# Side-chain swaps in a minibinder against a BclA C-terminal domain

The most distinctive residue at this site is the target's only tryptophan, which sits in a strand near the C-terminus. The target is a BclA C-terminal domain-containing protein from Paenibacillaceae, and the sequence may represent just one domain of it.

Target sequence: MGTFLDQRSSMNASTTIAIAATTTPALFGDIGLQTQGVTGDGFGNNGSLIVDLAGTVGLSIVAPHTVTINVVRGSTIAGGTIIYTAVLPILSNISTIVSFNAQDLLAPAALLTQYTAFISGTGVAGVLLGTRIGPEAFWGVASQG

Starting binder: QAVTLSLRVPGPWNGRTARLMVRHGKELMREYARRNNRSFTPEQEDAMFEALLGPIVRRRMAQ

Computed backbone of the complex, before any changes:
Amino acid sequence: MGTFLDQRSSMNASTTIAIAATTTPALFGDIGLQTQGVTGDGFGNNGSLIVDLAGTVGLSIVAPHTVTINVVRGSTIAGGTIIYTAVLPILSNISTIVSFNAQDLLAPAALLTQYTAFISGTGVAGVLLGTRIGPEAFWGVASQG
Amino acid sequence: QAVTLSLRVPGPWNGRTARLMVRHGKELMREYARRNNRSFTPEQEDAMFEALLGPIVRRRMAQ
Repeated sequence: MGTFLDQRSSMNASTTIAIAATTTPALFGDIGLQTQGVTGDGFGNNGSLIVDLAGTVGLSIVAPHTVTINVVRGSTIAGGTIIYTAVLPILSNISTIVSFNAQDLLAPAALLTQYTAFISGTGVAGVLLGTRIGPEAFWGVASQG
Repeated sequence: QAVTLSLRVPGPWNGRTARLMVRHGKELMREYARRNNRSFTPEQEDAMFEALLGPIVRRRMAQ
């Protein structure tokens, strides 16, 4: 019933990213969505703004390992607002695509609202046990009402 | 390396909007594959769309 405002979708190159998971969050998604409402067709800009976000990350992980995904409104974890955190314990060796979805119900009305996605991993101290093998996707949809 | 596409056509949520979102996503995946010398089977495309868009479309279309 609501109004569709914007969709932004991105995918990164996958097979050239052989980056070990570390405790330092690594950016894998960066999109900007139009979150300003539409008037003039029976819909006001004062309805509830809803941002739906989804992503995938391809991973090859030697267990045991923990993978963390953070989705941020803003450009950095420290400077932005974390709107979604997933913690994924990896108990057996895997080579798979991990998917997630998140929702931002507090998005500001703006011509551009930035969302970023970060991945980090933990395992045996100082030992990196996994890689990002792709694909990496980060999609967002903005709606009103 | 990275491929980004936008679909910015404000309007009501309906079946046409959902079809445009799917077409847009398939276009992105095909451009990504072309730029990276990769291919996806139709089954891989469908699984990715279900993971990314399925819950979103169902939630918005159910309102």

Every structure and outcome here was computed, and none was measured. The 63-residue binder had a short strand and two helices, and began without a reliably predicted position on the target. Each mutant was built on, and compared with, the best design so far, which I call the template. All swaps were in the binder.

## R8D and L28Q

R8D reversed a loop charge, and L28Q put a polar amide in helix 1. Neither Arg8 nor Leu28 had known partners, since the template could not be placed. The mutant scored below the template and was dropped. It found no dependable placement either, so no contact explained the loss.

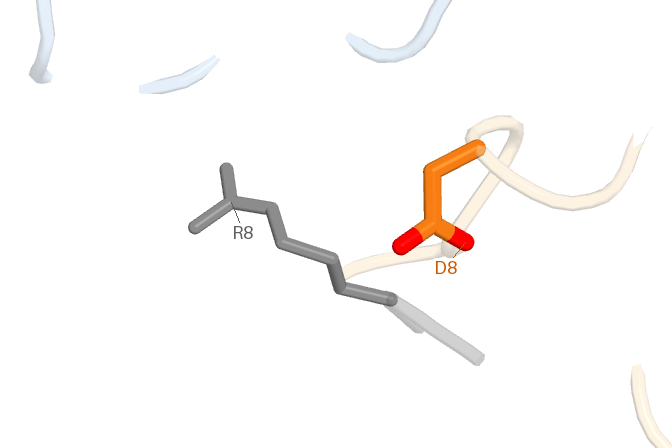
R8D, with the old binder laid onto the new pose and no target residue near enough to draw; close-ups show old side chains in gray, new ones in orange and target residues in blue. Here and below, any dashes link polar atoms that lie close in one sampled model; a bond that most other predictions lack is treated as absent in the text.

## L53F

Leu53 in helix 2, with no established contacts, became a larger, aromatic phenylalanine. This scored below the template. The docking stayed uncertain, leaving the cause unclear.

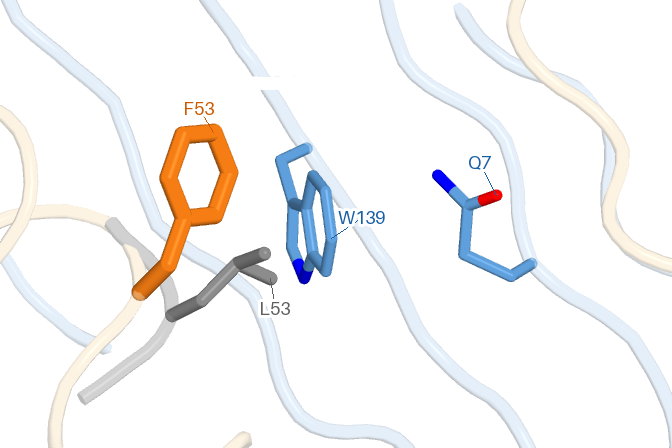
L53F, shown with the target's Gln7 and Trp139.

## R8Y and H24Q

Arg8 in the loop became tyrosine, and His24 in helix 1 became glutamine; neither original had an assignable partner. The pair came in below the template. With the binder still unplaced, neither swap could be singled out.

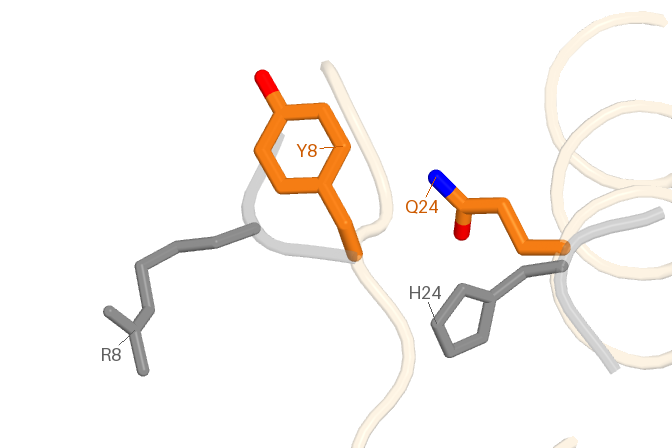
R8Y and H24Q, with the old binder laid onto the new pose and no target residue within drawing range.

## R38L

This swap exchanged the charged loop residue Arg38, whose contacts were unknown, for a hydrophobic leucine. The score fell below the template's, and no trustworthy interface appeared to explain why.

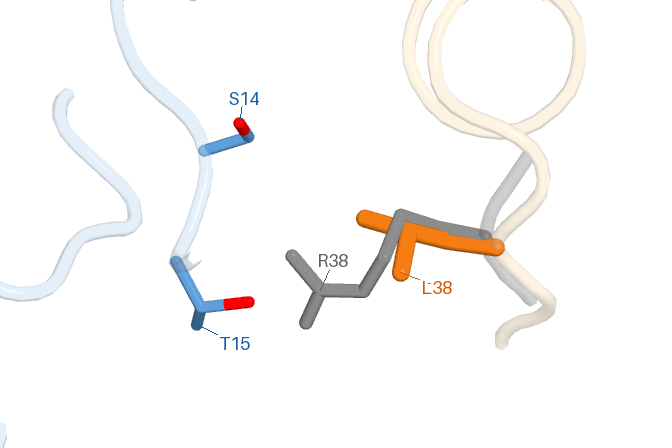
R38L beside the target's Ser14 and Thr15.

## L7I and I56K

L7I moved a side-chain branch closer to the strand's backbone, while I56K put a positive charge in helix 2. Neither old residue had defined contacts. The mutant scored below the template and remained without a credible binding mode.

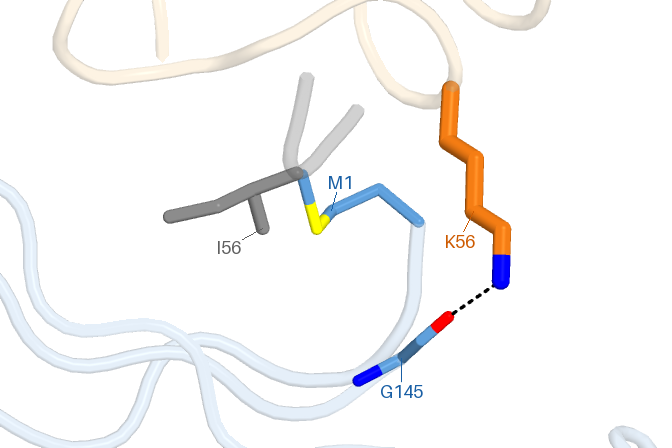
I56K with the target's Met1 and Gly145, the old binder laid onto the new pose.

## Q63Y

The C-terminal Gln63, also without known partners, became tyrosine. The result was a score below the template. The added ring did not settle the binder anywhere.

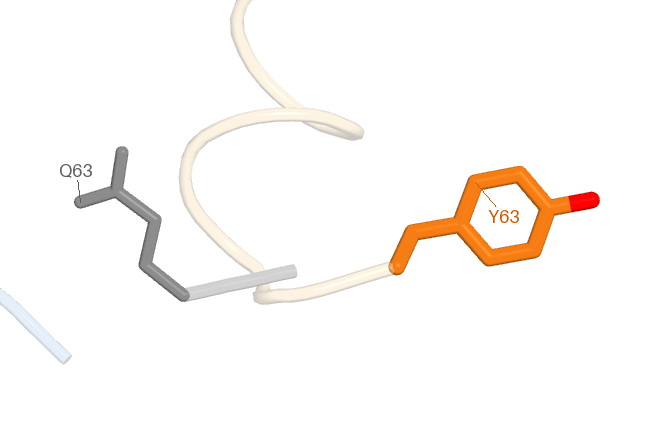
Q63Y, with the old binder laid onto the new pose and no target residue close enough to show.

## S6Y and V9M

Ser6 in the strand and Val9 in the following loop, neither with identifiable contacts, grew into tyrosine and methionine. Together they scored below the template. The model of the complex was too uncertain to supply a reason.

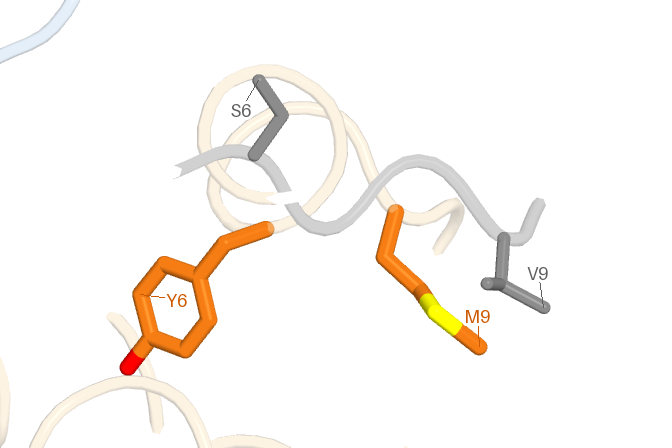
S6Y and V9M, with the old binder laid onto the new pose and no target residue near enough to include.

## T17I and A51W

Thr17 in helix 1 became isoleucine, and Ala51 in helix 2 became a bulky tryptophan. Neither had a known partner beforehand. This mutant scored below the template, again without a reliable placement, and the two effects could not be separated.

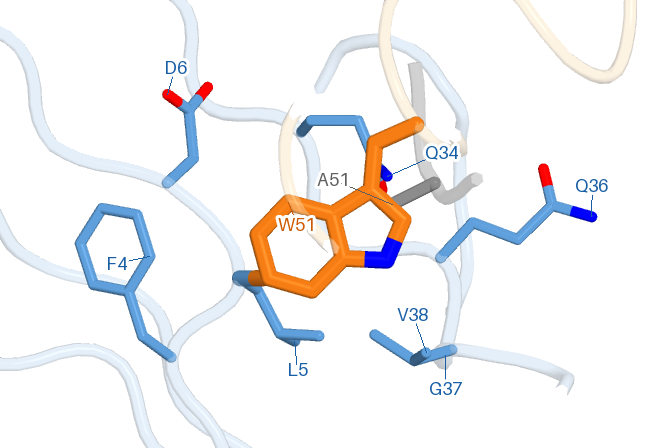
A51W with the target's Phe4, Leu5, Asp6, Gln34, Gln36, Gly37 and Val38, the old binder laid onto the new pose.

## A2E

Ala2, in the N-terminal loop and without established contacts, became a negatively charged glutamate. It scored below the template, with its position on the target unresolved. The starting sequence stayed in place.

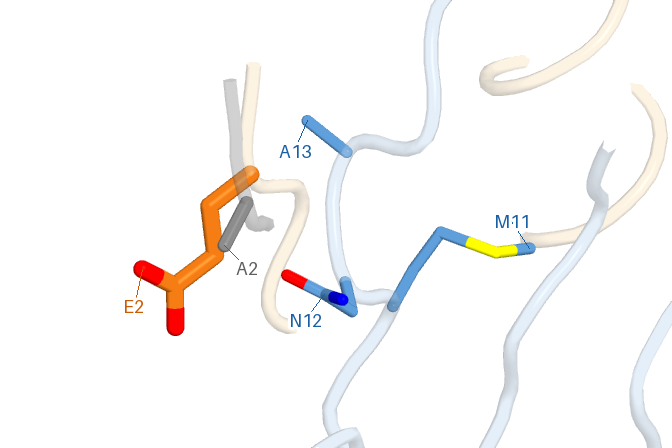
A2E near the target's Met11, Asn12 and Ala13.

## T17V and L28V

Both swaps were in helix 1, at residues with no defined contacts. T17V replaced a hydroxyl with a methyl group, and L28V shortened a hydrophobic side chain. The mutant scored far above the template and took its place, carrying both valines forward.

The binder now had a confidently predicted position. Val17 rested against the target's Phe4, while Val28 packed against its Ser9, Met11 and Trp139. Compact nonpolar groups plausibly let the helix lie close to this largely hydrophobic surface. Glutamine at 28 and isoleucine at 17 had appeared in losing mutants, but each alongside another swap, so neither valine could claim the gain alone.

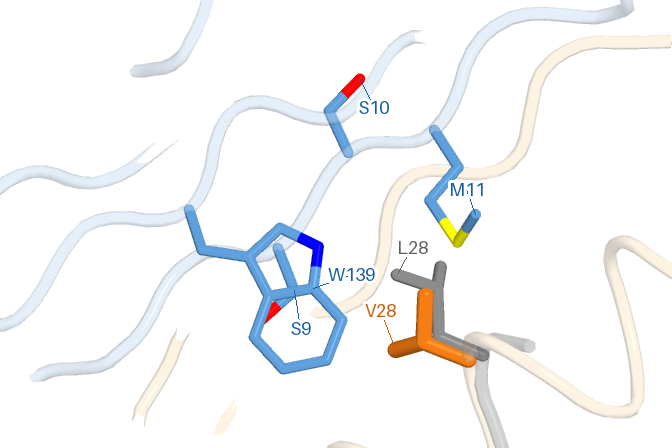
L28V among the target's Ser9, Ser10, Met11 and Trp139.

## W13F and Y32W

W13F shrank an aromatic residue in a loop, and Y32W enlarged one in helix 1. Trp13 had packed against the target from Met1 through Phe4 and at Val141, with a hydrogen bond to Ser143 and a backbone-to-backbone bond with Gly2. Tyr32 had touched the target's Met11, Asn12, Ala13 and Pro135, hydrogen bonding to the backbone of Asn12 and Ser14.

The pair scored above the template, and both swaps were kept.

Phe13 retained the Gly2 backbone bond and packed against the target's Thr3, Phe4, Val141 and Ser143, giving up the Ser143 hydrogen bond. Trp32 lay against the target's Met11 and Pro135 and still bonded to the Asn12 backbone. The binder's Asn36 lost its packing on the target's Ala13. A better fit of one or both rings was possible, but the contacts, mostly losses, did not explain the gain.

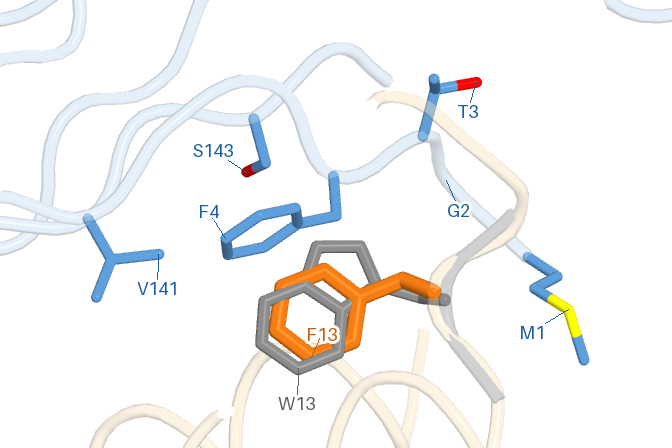
W13F with the target's Met1, Gly2, Thr3, Phe4, Val141 and Ser143.

## P55Y

Pro55 in helix 2, which only grazed the target's Asn101, became tyrosine. The score dropped far below the template's, and the proline stayed.

Tyr55 made no lasting contact with the target, and the binder's His24 lost its packing against the target's Gln7. That change on the other helix suggested a wider shift. Proline often kinks a helix, and this one may have shaped how the binder sat.

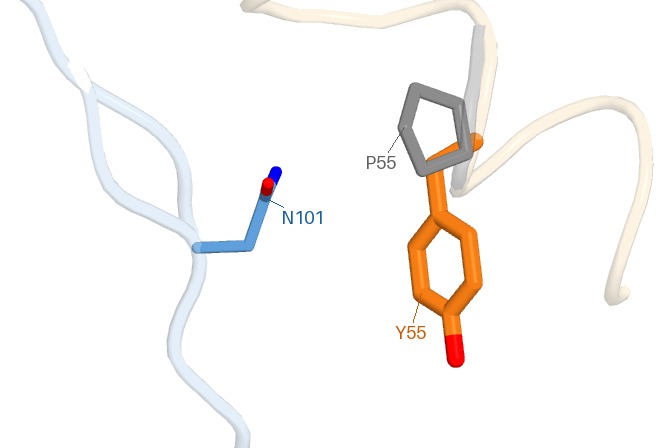
P55Y next to the target's Asn101.

## P10R

Pro10, in the loop after the strand, had brushed the target's Phe4, Leu5, Val38 and Phe43. Its replacement by arginine scored above the template and was carried forward.

Arg10 packed against the target's Leu5 and hydrogen bonded to the backbone of its Gln36. Elsewhere, the binder's His24 gained packing on the target's Ser9, while the binder's Ser6 lost packing on the target's Arg8. A long, flexible, positively tipped side chain probably suited this spot, offering hydrocarbon to the leucine and a favorable charge to nearby backbone oxygens.

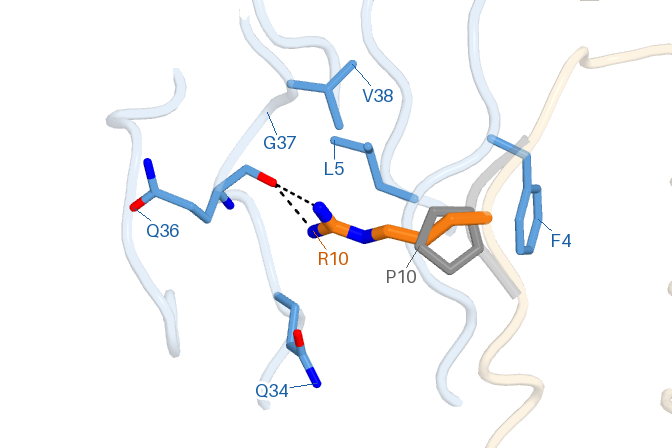
P10R with the target's Phe4, Leu5, Gln34, Gln36, Gly37 and Val38.

## T4I and R10E

T4I removed a hydroxyl from the strand, and R10E reversed the loop's charge. Thr4 had packed against the target's Arg8 and Ser10 and hydrogen bonded to that serine; Arg10 had reached the target's Leu5 and Gln36 backbone. Far below the template was where this mutant scored, and both swaps were discarded.

Ile4 kept the packing but could not make the hydrogen bond, and Glu10 held no steady contact. The binder's Ser6 regained the target's Arg8, while its Arg59 lost the target's Gln103. Glutamate cannot donate a hydrogen bond to a backbone oxygen, so either swap could reasonably have hurt.

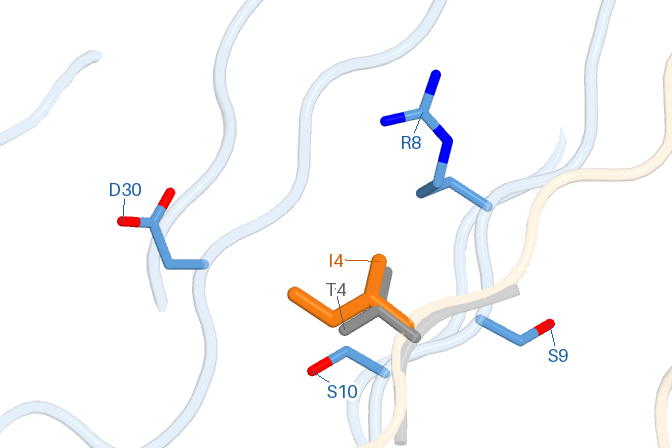
T4I with the target's Arg8, Ser9, Ser10 and Asp30.

## L5Y and W32L

Leu5 in the strand, whose backbone bonded to that of the target's Ser9, became tyrosine. Trp32, which covered the target's Met11 and Pro135 and bonded to the Asn12 backbone, became leucine. The mutant scored far below the template.

The binder could no longer be placed with confidence. Leucine lacks both the broad ring and the hydrogen-bond donor that tyrosine and tryptophan had offered at 32. Tyrosine at 5 might also have disturbed the strand.

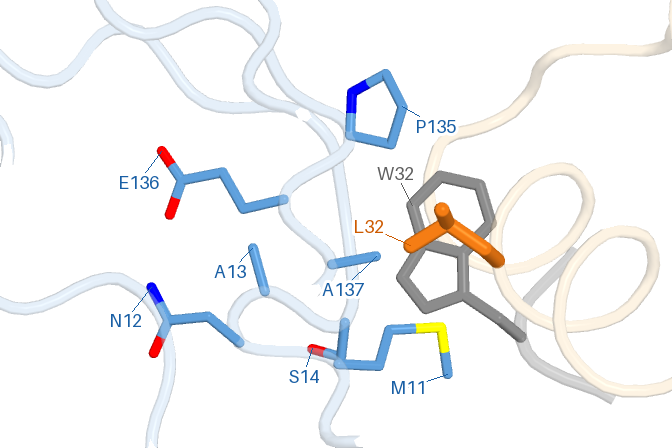
W32L with the target's Met11, Asn12, Ala13, Ser14, Pro135, Glu136 and Ala137.

## A2R

Ala2, now packed against the target's Asn12, became arginine. The mutant scored about level with the template, which was retained.

Arg2 touched the same asparagine, and the binder's Ser6 picked up packing on the target's Arg8. The extra length and charge apparently found nothing useful to engage.

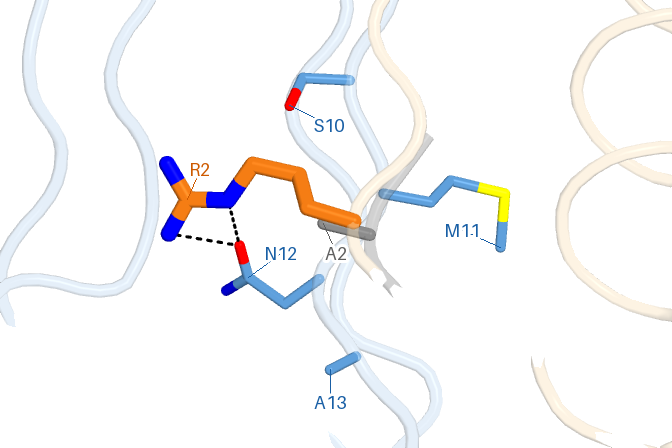
A2R alongside the target's Ser10, Met11, Asn12 and Ala13.

## R10K

Arg10, packed on the target's Leu5 and bonded to its Gln36 backbone, became lysine. The score was essentially unchanged, and arginine stayed.

Lys10 kept the Leu5 contact without the hydrogen bond. That bond therefore looked dispensable, and what the two residues shared, a long chain with a positive end, probably mattered more.

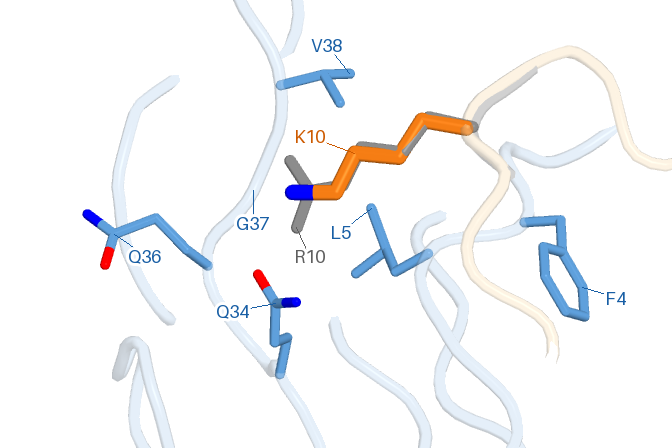
R10K with the target's Phe4, Leu5, Gln34, Gln36, Gly37 and Val38.

## A2N and M29W

Ala2, against the target's Asn12, became asparagine, and Met29 in helix 1, against the target's Trp139, became tryptophan. The pair scored roughly even with the template and was not adopted.

Asn2 kept the packing and added a hydrogen bond to the backbone of the target's Ala13. Trp29 left Trp139 for the target's Met11 and Pro135, while the binder's Phe49 came against Trp139. The binder's Met48 moved from the target's Pro135 to Ile97, and its Ser6 touched the target's Arg8. The hydrophobic side chains seemed to have traded partners with no net benefit.

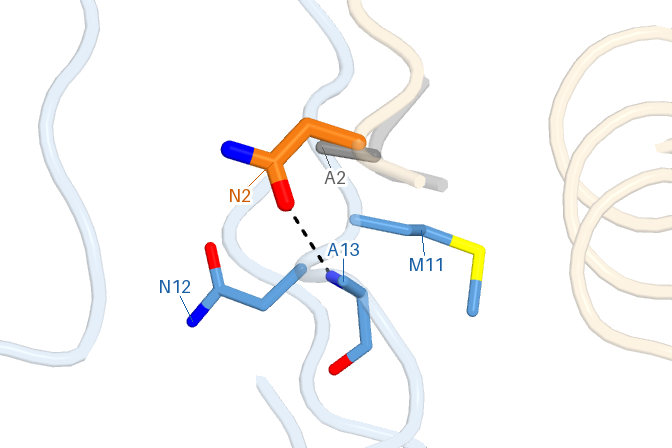
A2N with the target's Met11, Asn12 and Ala13.

## W32M and R38V

Trp32, on the target's Met11, Pro135 and Asn12 backbone, became methionine. The loop residue Arg38, which only skimmed the target's Ser14, Ile133, Gly134 and Pro135, became valine. This combination scored far below the template and was rejected.

The predicted placement fell apart, as it had with leucine at 32. Loss of the aromatic ring was the common factor and the likeliest cause, although both mutants carried a second swap.

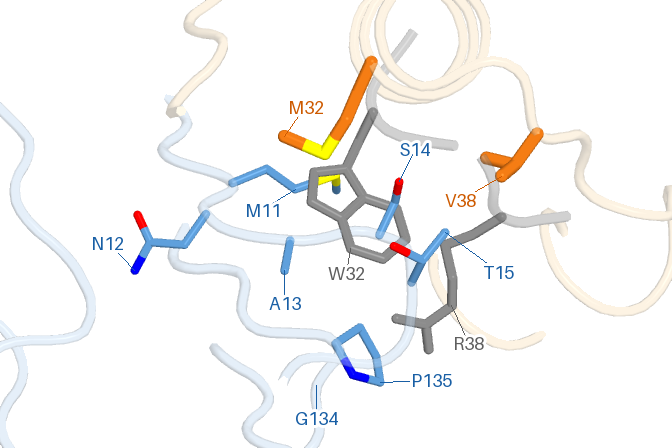
W32M and R38V with the target's Met11, Asn12, Ala13, Ser14, Thr15, Gly134 and Pro135.

## The resulting design and what the target wants

The best design carried P10R, W13F, T17V, L28V and Y32W. It scored far above the start and had a confidently predicted interface.

Final binder: QAVTLSLRVRGPFNGRVARLMVRHGKEVMREWARRNNRSFTPEQEDAMFEALLGPIVRRRMAQ

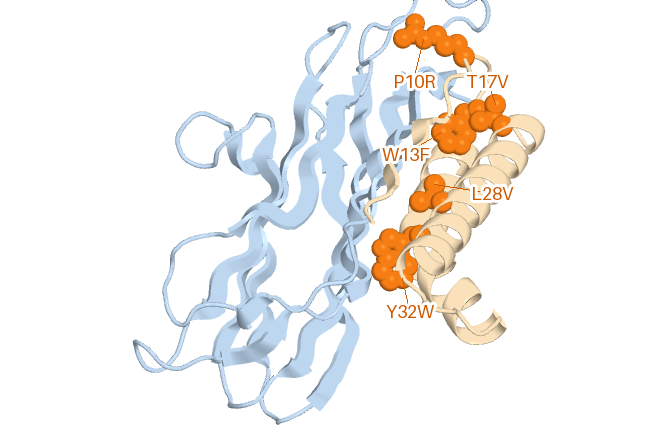
The whole final complex, with the target in pale blue, the binder in pale orange and side chains that differ from the start as orange spheres.

The predictions favored a binder that paired with the target's N-terminal strand. Binder residues Val3, Leu5 and Leu7 made backbone bonds to the target's Met11, Ser9 and Gln7, and Gly11 and Phe13 continued along its Phe4 and Gly2. The binder's Thr4 added a side-chain bond to the target's Ser10.

Beside that pairing, the models favored nonpolar cover for two aromatic residues. The target's Phe4 was met by the binder's Leu7, Val9, Phe13, Val17 and Met21, and its Trp139 by Val28, Met29, Leu52 and Leu53. Compact valines at 17 and 28 arrived together with the confident interface. Binder position 32 appeared to need an aromatic ring with a hydrogen-bond donor, spanning the target's Met11 and Pro135 and reaching the Asn12 backbone.

At the edges, the predictions favored arginine or lysine at binder position 10 and proline over tyrosine at 55, while position 2 accepted alanine, arginine or asparagine once the binder was docked. The binder's Arg59 and Arg60 formed salt bridges with the target's Asp52, though neither was varied. The binder's Arg8 remained near the target's Arg8, a pairing of like charges that was never tested in a confidently docked template.

The clearest swap to avoid was tyrosine at 55. The predictions also argued against leucine or methionine at 32, glutamate at 10 and loss of the hydroxyl at 4, with the caution that each was seen only alongside another swap.